User: How does this minibinder sit on its target, a heme-binding protein from Desulfovibrio?
Starting design: MKEKVKFPPGTKIKISDDSLIIDNDIPLIPEENLKNAKKISSKEIEFDDGTIATISVYQTKKGPRLYLEMRER
Target: MPAAALLRAAATLLNEAQGDGLAPVCLAVCNRDGQLGLFLRMDAAPVRLIAIAQAKAYTAARLGVSTADFARRLVRDGLTTGDFCDSGLTAMRGGVPLLRDGQVLLGLGISGRSTDADEALALRLRDLLTEELARAEGPQGETLA

Folding the sequences together gives this model.
Amino acid sequence: MPAAALLRAAATLLNEAQGDGLAPVCLAVCNRDGQLGLFLRMDAAPVRLIAIAQAKAYTAARLGVSTADFARRLVRDGLTTGDFCDSGLTAMRGGVPLLRDGQVLLGLGISGRSTDADEALALRLRDLLTEELARAEGPQGETLA
Amino acid sequence: MKEKVKFPPGTKIKISDDSLIIDNDIPLIPEENLKNAKKISSKEIEFDDGTIATISVYQTKKGPRLYLEMRER
Repeated sequence: MPAAALLRAAATLLNEAQGDGLAPVCLAVCNRDGQLGLFLRMDAAPVRLIAIAQAKAYTAARLGVSTADFARRLVRDGLTTGDFCDSGLTAMRGGVPLLRDGQVLLGLGISGRSTDADEALALRLRDLLTEELARAEGPQGETLA
Repeated sequence: MKEKVKFPPGTKIKISDDSLIIDNDIPLIPEENLKNAKKISSKEIEFDDGTIATISVYQTKKGPRLYLEMRER
């Protein structure tokens, strides 16, 4: 995923979040290895939200599932996040993966609103990024690390 | 993409081919609030697809803020 495409999609999302008059958010994007590729914080979003958005993006990237789905797995299997031996994981809703051909391309995380609203924004970001990928994929596909 | 840019102390900018991380201690400022703020510095980044991003730091009453704008060449 080119950095310009990430930034365009993020700018679009944050302009929408600014325009709806609701609570300000943090936005995080990780690659499939959980390395942070983009982080932006809206004005007045409290500092405590930074780590939350990043953990949501990290979790979605590393596990390949939404943090909502991860939370359901923990309940179903009687586990906690600690059982996964990775202190970066969170089960807080608002993290979603972007998949390509069944493979994780990105993990996306939003914090700052209700966890349902955070997830809705993360899904919107996923849709914007999917649109960016379609625009970039003219005659052949591309490969990113 | 290598630029000489003067930013306030504590600003962190990390740029690579597939990532741009802006200092997470400095929040963004919406465009409507720019008229009440003083620009301190800016940096322009041109991406391979011709997109140009300008990252500016503004001083506000609540401290520094980032303004991000994007255009196509």

Expert: The binder strand carrying Ser19, Leu20 and Ile21 lies against target Leu36 and Gly37, and the following loop forms backbone hydrogen bonds with target Arg41 and Asp43. Binder Phe47, Leu68 and Met70 cover the target helix around Leu7. All structures and mutation effects here are inferred from computation, not measured.

User: Binder Ser19 rests against target Gly37. What's the predicted binding outcome of S19L?

Expert: No meaningful shift, so the starting design remains the template, the best design so far. The variant has no reliable pose to interpret.

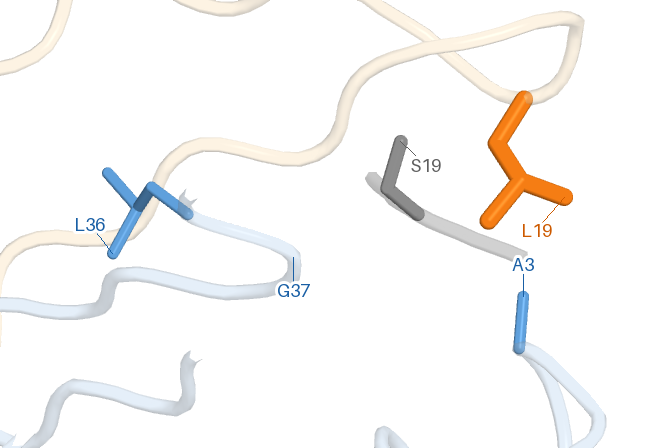
S19L overlaid on the template's pose, with the old side chain gray, the new one orange, and target Ala3, Leu36 and Gly37 blue. Each close-up shows one of several predicted models, with close polar atoms joined by dashes; some don't hold up in repeat predictions, and the text doesn't count them.

User: Binder Asp25 has a backbone hydrogen bond to target Arg41. Rate D25W: helps, hurts, or neutral?

Expert: Neutral in the prediction, and not kept. Tryptophan preserves that bond and reaches target Val47, to no evident benefit.

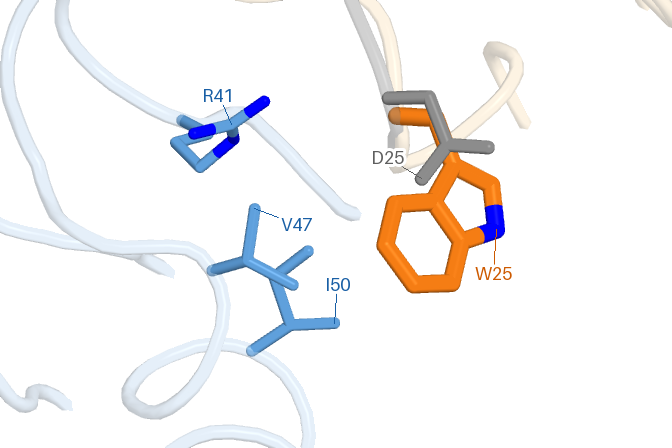
D25W beside target Arg41, Val47 and Ile50.

User: Binder Phe47 touches target Ala3, Ala4 and Leu7. With F47H, would the binder be expected to hold more firmly?

Expert: No, about as firmly in the model, so Phe47 stays. The binder sits differently, with histidine touching only target Ala3.

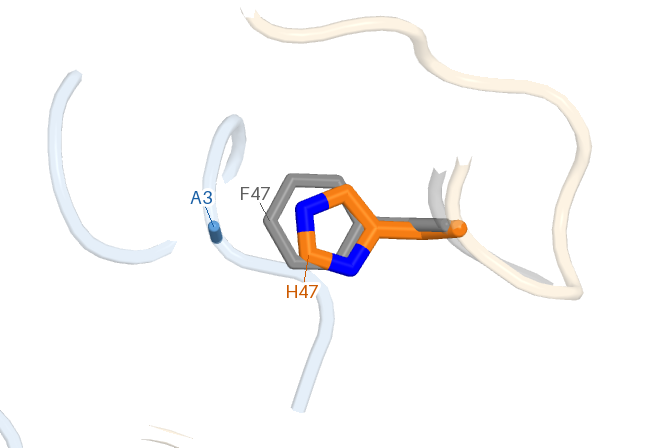
F47H near target Ala3, with the template overlaid on the new pose.

User: Binder Lys12 has no lasting contact, while Asn24 touches target Phe39 and Ile50 and has a backbone hydrogen bond to Arg41. What's predicted for K12T with N24L?

Expert: No real change, and neither is kept. In an altered pose, Leu24 loses those contacts while Thr12 pairs backbones with target Arg41, perhaps compensating.

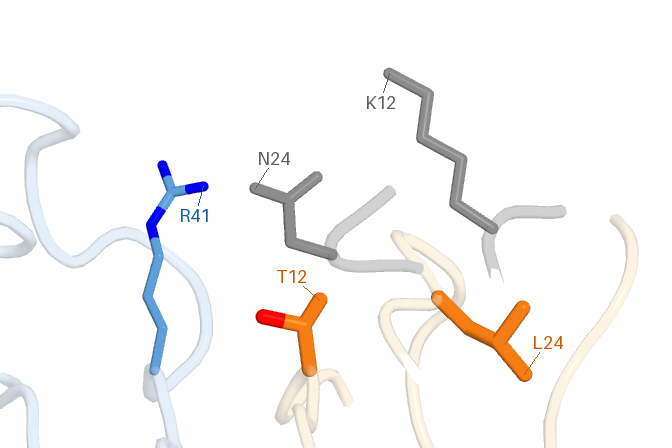
N24L and K12T with target Arg41, the template overlaid on the new pose.

User: Binder Arg65 forms a salt bridge with target Asp43, and binder Met70 lies against target Leu7 and Arg8. How does R65H with M70Q rate?

Expert: It hurts predicted binding, and no dependable pose emerges. Weakening the charge pair or making a greasy contact polar could each be responsible.

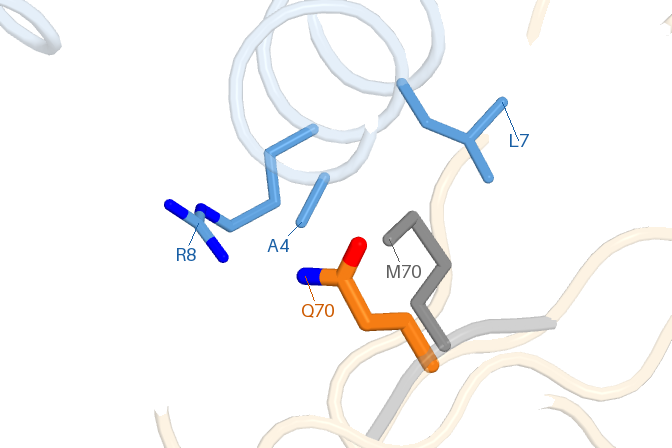
M70Q overlaid on the template's pose, near target Ala4, Leu7 and Arg8.

User: Binder Leu28 nestles against target Leu40 and Arg41, pairing backbones with Arg41 and Asp43. Would L28R hold more firmly?

Expert: No, less firmly by prediction, with an uncertain placement. A charged side chain probably suits the nonpolar surface of target Leu40 poorly and may repel target Arg41.

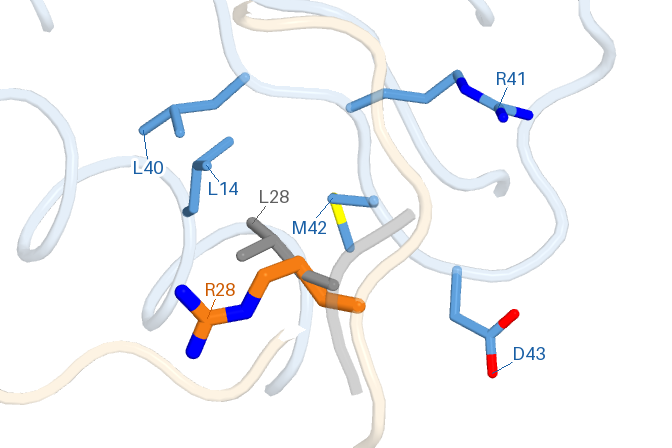
L28R overlaid on the template's pose, among target Leu14, Leu40, Arg41, Met42 and Asp43.

User: Binder Ser19 touches target Gly37, while binder Lys35 has no regular partner. What's the outcome of S19F with K35R?

Expert: No meaningful predicted shift, so the template stands. The pose changes, and neither new residue settles against the target.

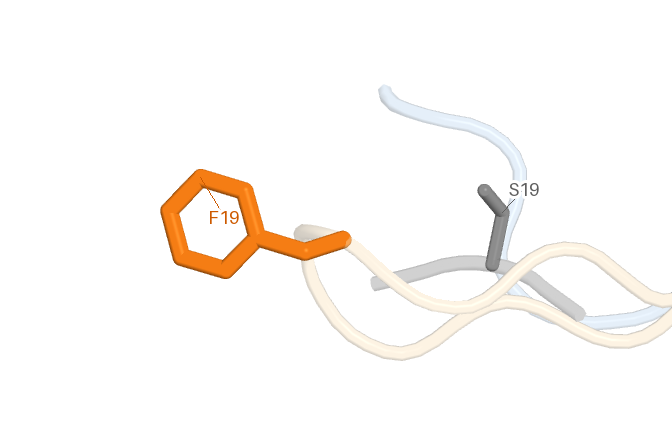
S19F with the template overlaid on the new pose and no target residue close enough to draw.

User: Binder Leu20 touches target Leu7 and pairs backbones with Gly37. Does L20I help, hurt, or do neither?

Expert: It helps predicted binding, and this variant becomes the template. Ile20 keeps both contacts and adds target Ala3. Isoleucine branches near the backbone and favors strands, so it may steady this one while fitting the target helix better.

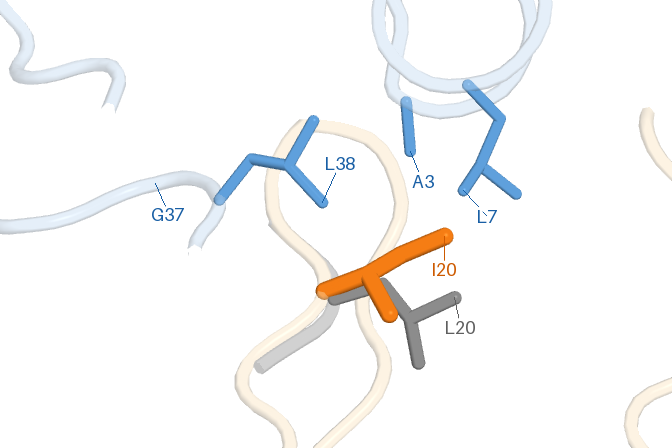
L20I among target Ala3, Leu7, Gly37 and Leu38.

User: Binder Ile21 now touches target Leu36 and Gly37. Would I21A give a firmer hold?

Expert: No, a weaker one is predicted, without a trustworthy pose. Alanine is probably too short to cover this hydrophobic patch.

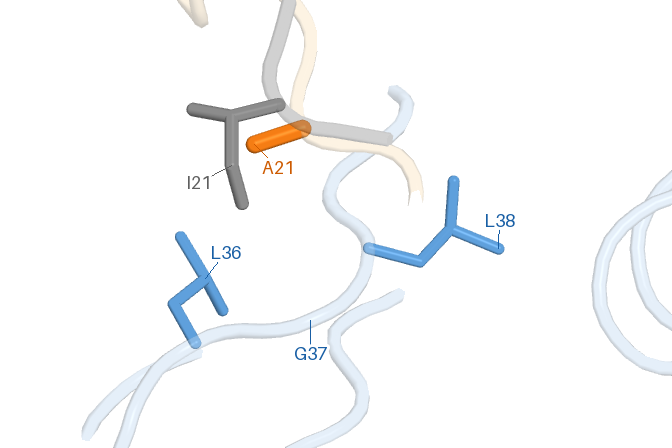
I21A beside target Leu36, Gly37 and Leu38.

User: Binder Asp49 forms a salt bridge with target Arg8. What does D49L do to binding?

Expert: A reduction is predicted, so Asp49 stays. The placement is uncertain, but leucine cannot balance arginine's charge, which likely explains the loss.

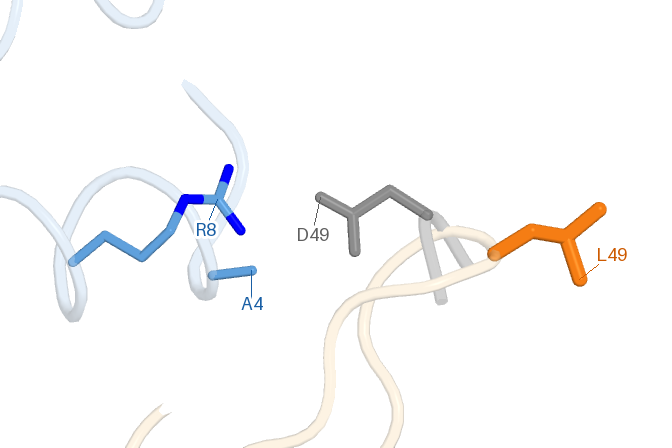
D49L overlaid on the template's pose, near target Ala4 and Arg8.

User: Binder Asn24 meets target Phe39, Ile50 and Arg41, while binder Ile40 has no stable contact. How does N24Q with I40L rate?

Expert: It helps in the prediction, and both enter the template. Gln24 retains those contacts and adds a hydrogen bond to target Gln54, while binder Leu40 stays unengaged. Glutamine's longer reach is a plausible reason, though neither mutation is tested alone.

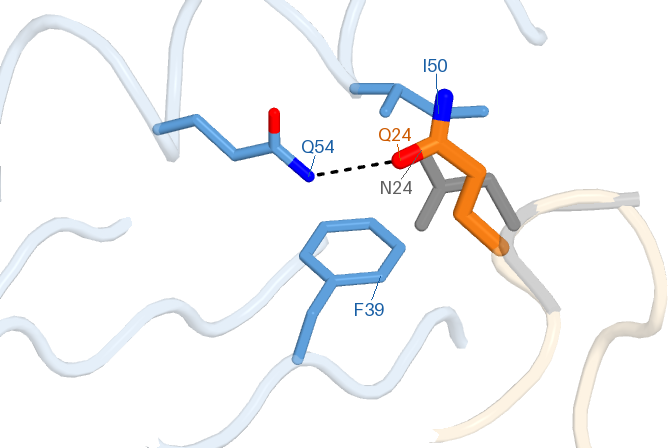
N24Q with target Phe39, Ile50 and Gln54.

User: Back at binder Ile21, against target Leu36 and Gly37, would I21L hold more firmly?

Expert: Yes, far more firmly by prediction, making this the template. Leu21 keeps both contacts and also reaches target Leu38, although binder Glu32 loses a hydrogen bond to target Gln18. Leucine is the same size as isoleucine but branches farther out, which probably fits this patch better.

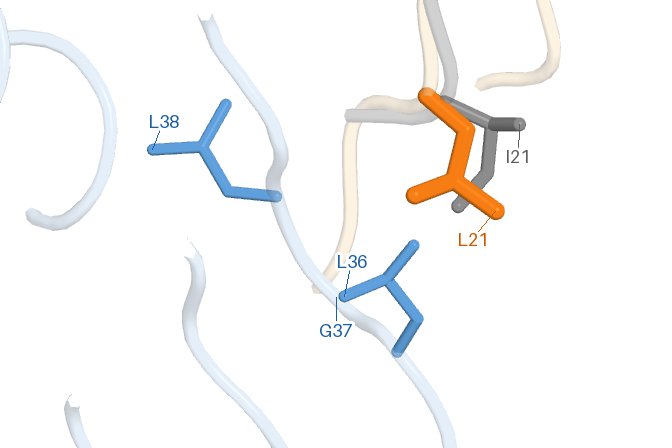
I21L beside target Leu36, Gly37 and Leu38.

User: Binder loop residues Val5 and Asn33 have no consistent target contacts. What's the outcome of V5I with N33K?

Expert: A large reduction in predicted binding. Ile5 now touches target Leu7 and Arg8, while Lys33 finds no steady partner. Ile5 might crowd the existing packing on that helix, but the contacts don't settle the cause.

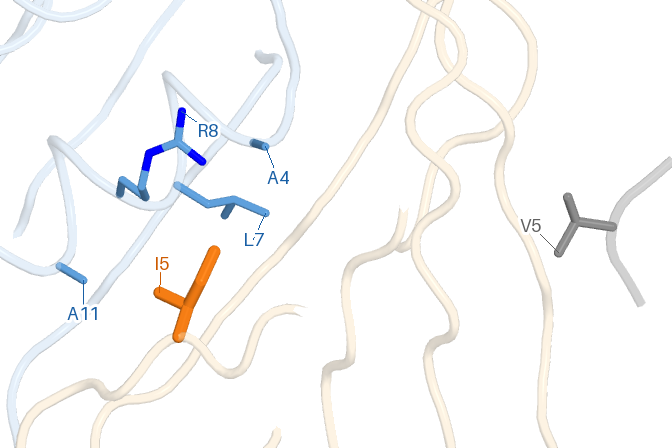
V5I near target Ala4, Leu7, Arg8 and Ala11, with the template overlaid on the new pose.

User: Binder Asp17 shares a backbone hydrogen bond with target Ala3. Rate D17Y: helps, hurts, or neutral?

Expert: It hurts predicted binding badly and leaves the pose unresolved. A small, negative side chain generally suits the start of a helix, so bulky tyrosine may disrupt the close approach to the target here.

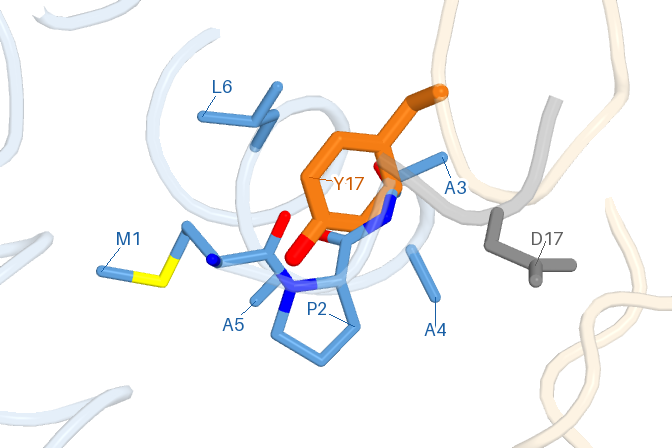
D17Y overlaid on the template's pose, beside target Met1 through Leu6.

User: Binder strand residues Ile15 and Val57 lack steady target contacts. Would I15V with V57L tighten the hold?

Expert: No, the modelled hold is about as before, and neither is kept. Both replacements remain uninvolved with the target.

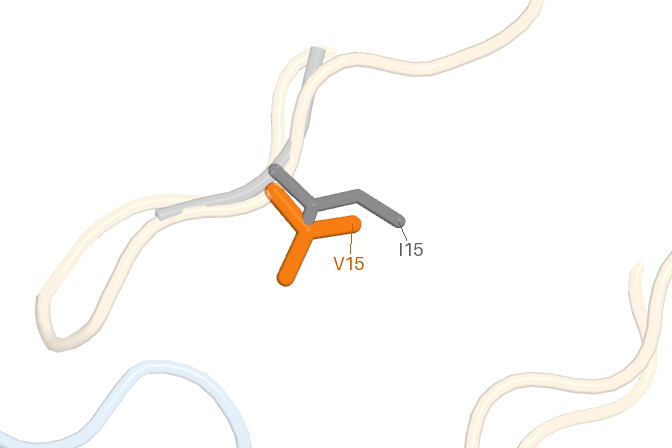
I15V, with no target residue near enough to show.

User: Binder Lys2 and Asn33 also lack regular partners. What's the outcome of K2S with N33K?

Expert: A large predicted reduction, with no reliable pose or contacts to explain it. Both variants containing N33K fall sharply, which casts suspicion on that mutation without isolating it.

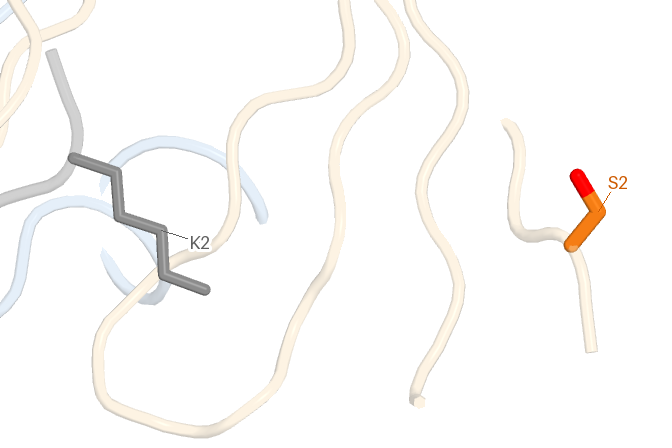
K2S overlaid on the template's pose, with no target residue in drawing range.

User: Binder Glu31 sits in a loop without a lasting target contact. How does E31K rate?

Expert: Neutral, as computed, so Glu31 stays. Lysine finds no partner either, which probably explains why reversing the charge matters little.

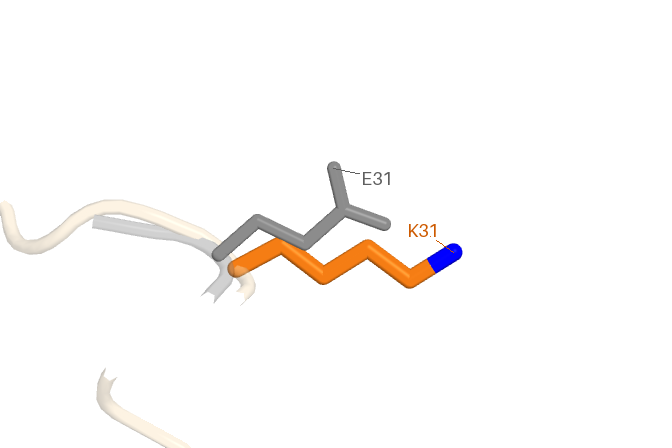
E31K, with no target residue close enough to draw.

User: Binder Val57 makes no steady contact. Would V57L alone hold more firmly?

Expert: No, about as firmly in the prediction, and the template is unchanged. Leu57 likewise doesn't engage the target.

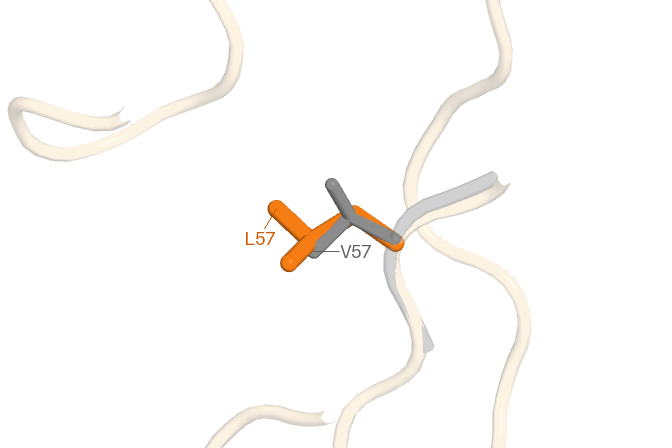
V57L, with no target residue near enough to show.

User: Which design comes out best overall?

Expert: The one carrying L20I, I21L, N24Q and I40L. It is predicted to bind far better than the start, with a confidently modelled interface.
Final design: MKEKVKFPPGTKIKISDDSILIDQDIPLIPEENLKNAKKLSSKEIEFDDGTIATISVYQTKKGPRLYLEMRER

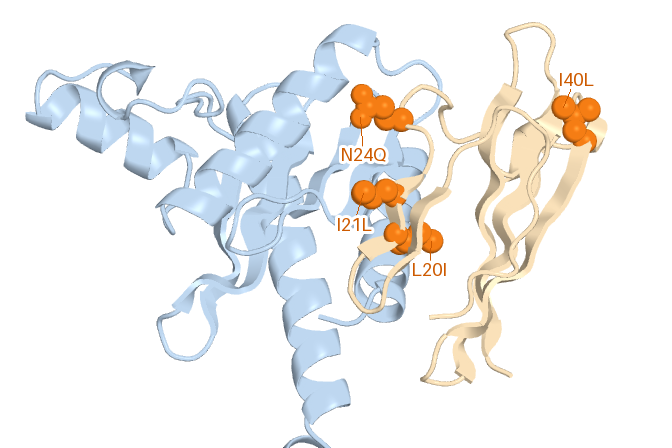
The whole final complex, with the target pale blue, the binder pale orange, and side chains that differ from the start as orange spheres.

User: What does this target want from a binder?

Expert: The predictions favor a strand paired with target Gly37 and carrying well-fitted hydrophobic side chains: isoleucine at binder position 20, facing target Ala3 and Leu7, and leucine at 21, spanning target Leu36 to Leu38. In the next loop, they favor binder Leu28 against target Leu40, with its backbone bonded to target Arg41 and Asp43. Binder Gln24 reaching target Gln54 also looks useful, though its gain comes together with I40L.

Around these, the favored design keeps binder Asp17 at the start of the target helix, binder Leu68 and Met70 over target Leu7, and salt bridges from binder Asp49 to target Arg8 and from binder Arg65 to target Asp43. Binder positions 19, 25, 31, 47 and 57 tolerate the replacements tried, without gain. The predictions argue against alanine at 21, arginine at 28, tyrosine at 17, leucine at 49, R65H with M70Q, and either combination containing N33K.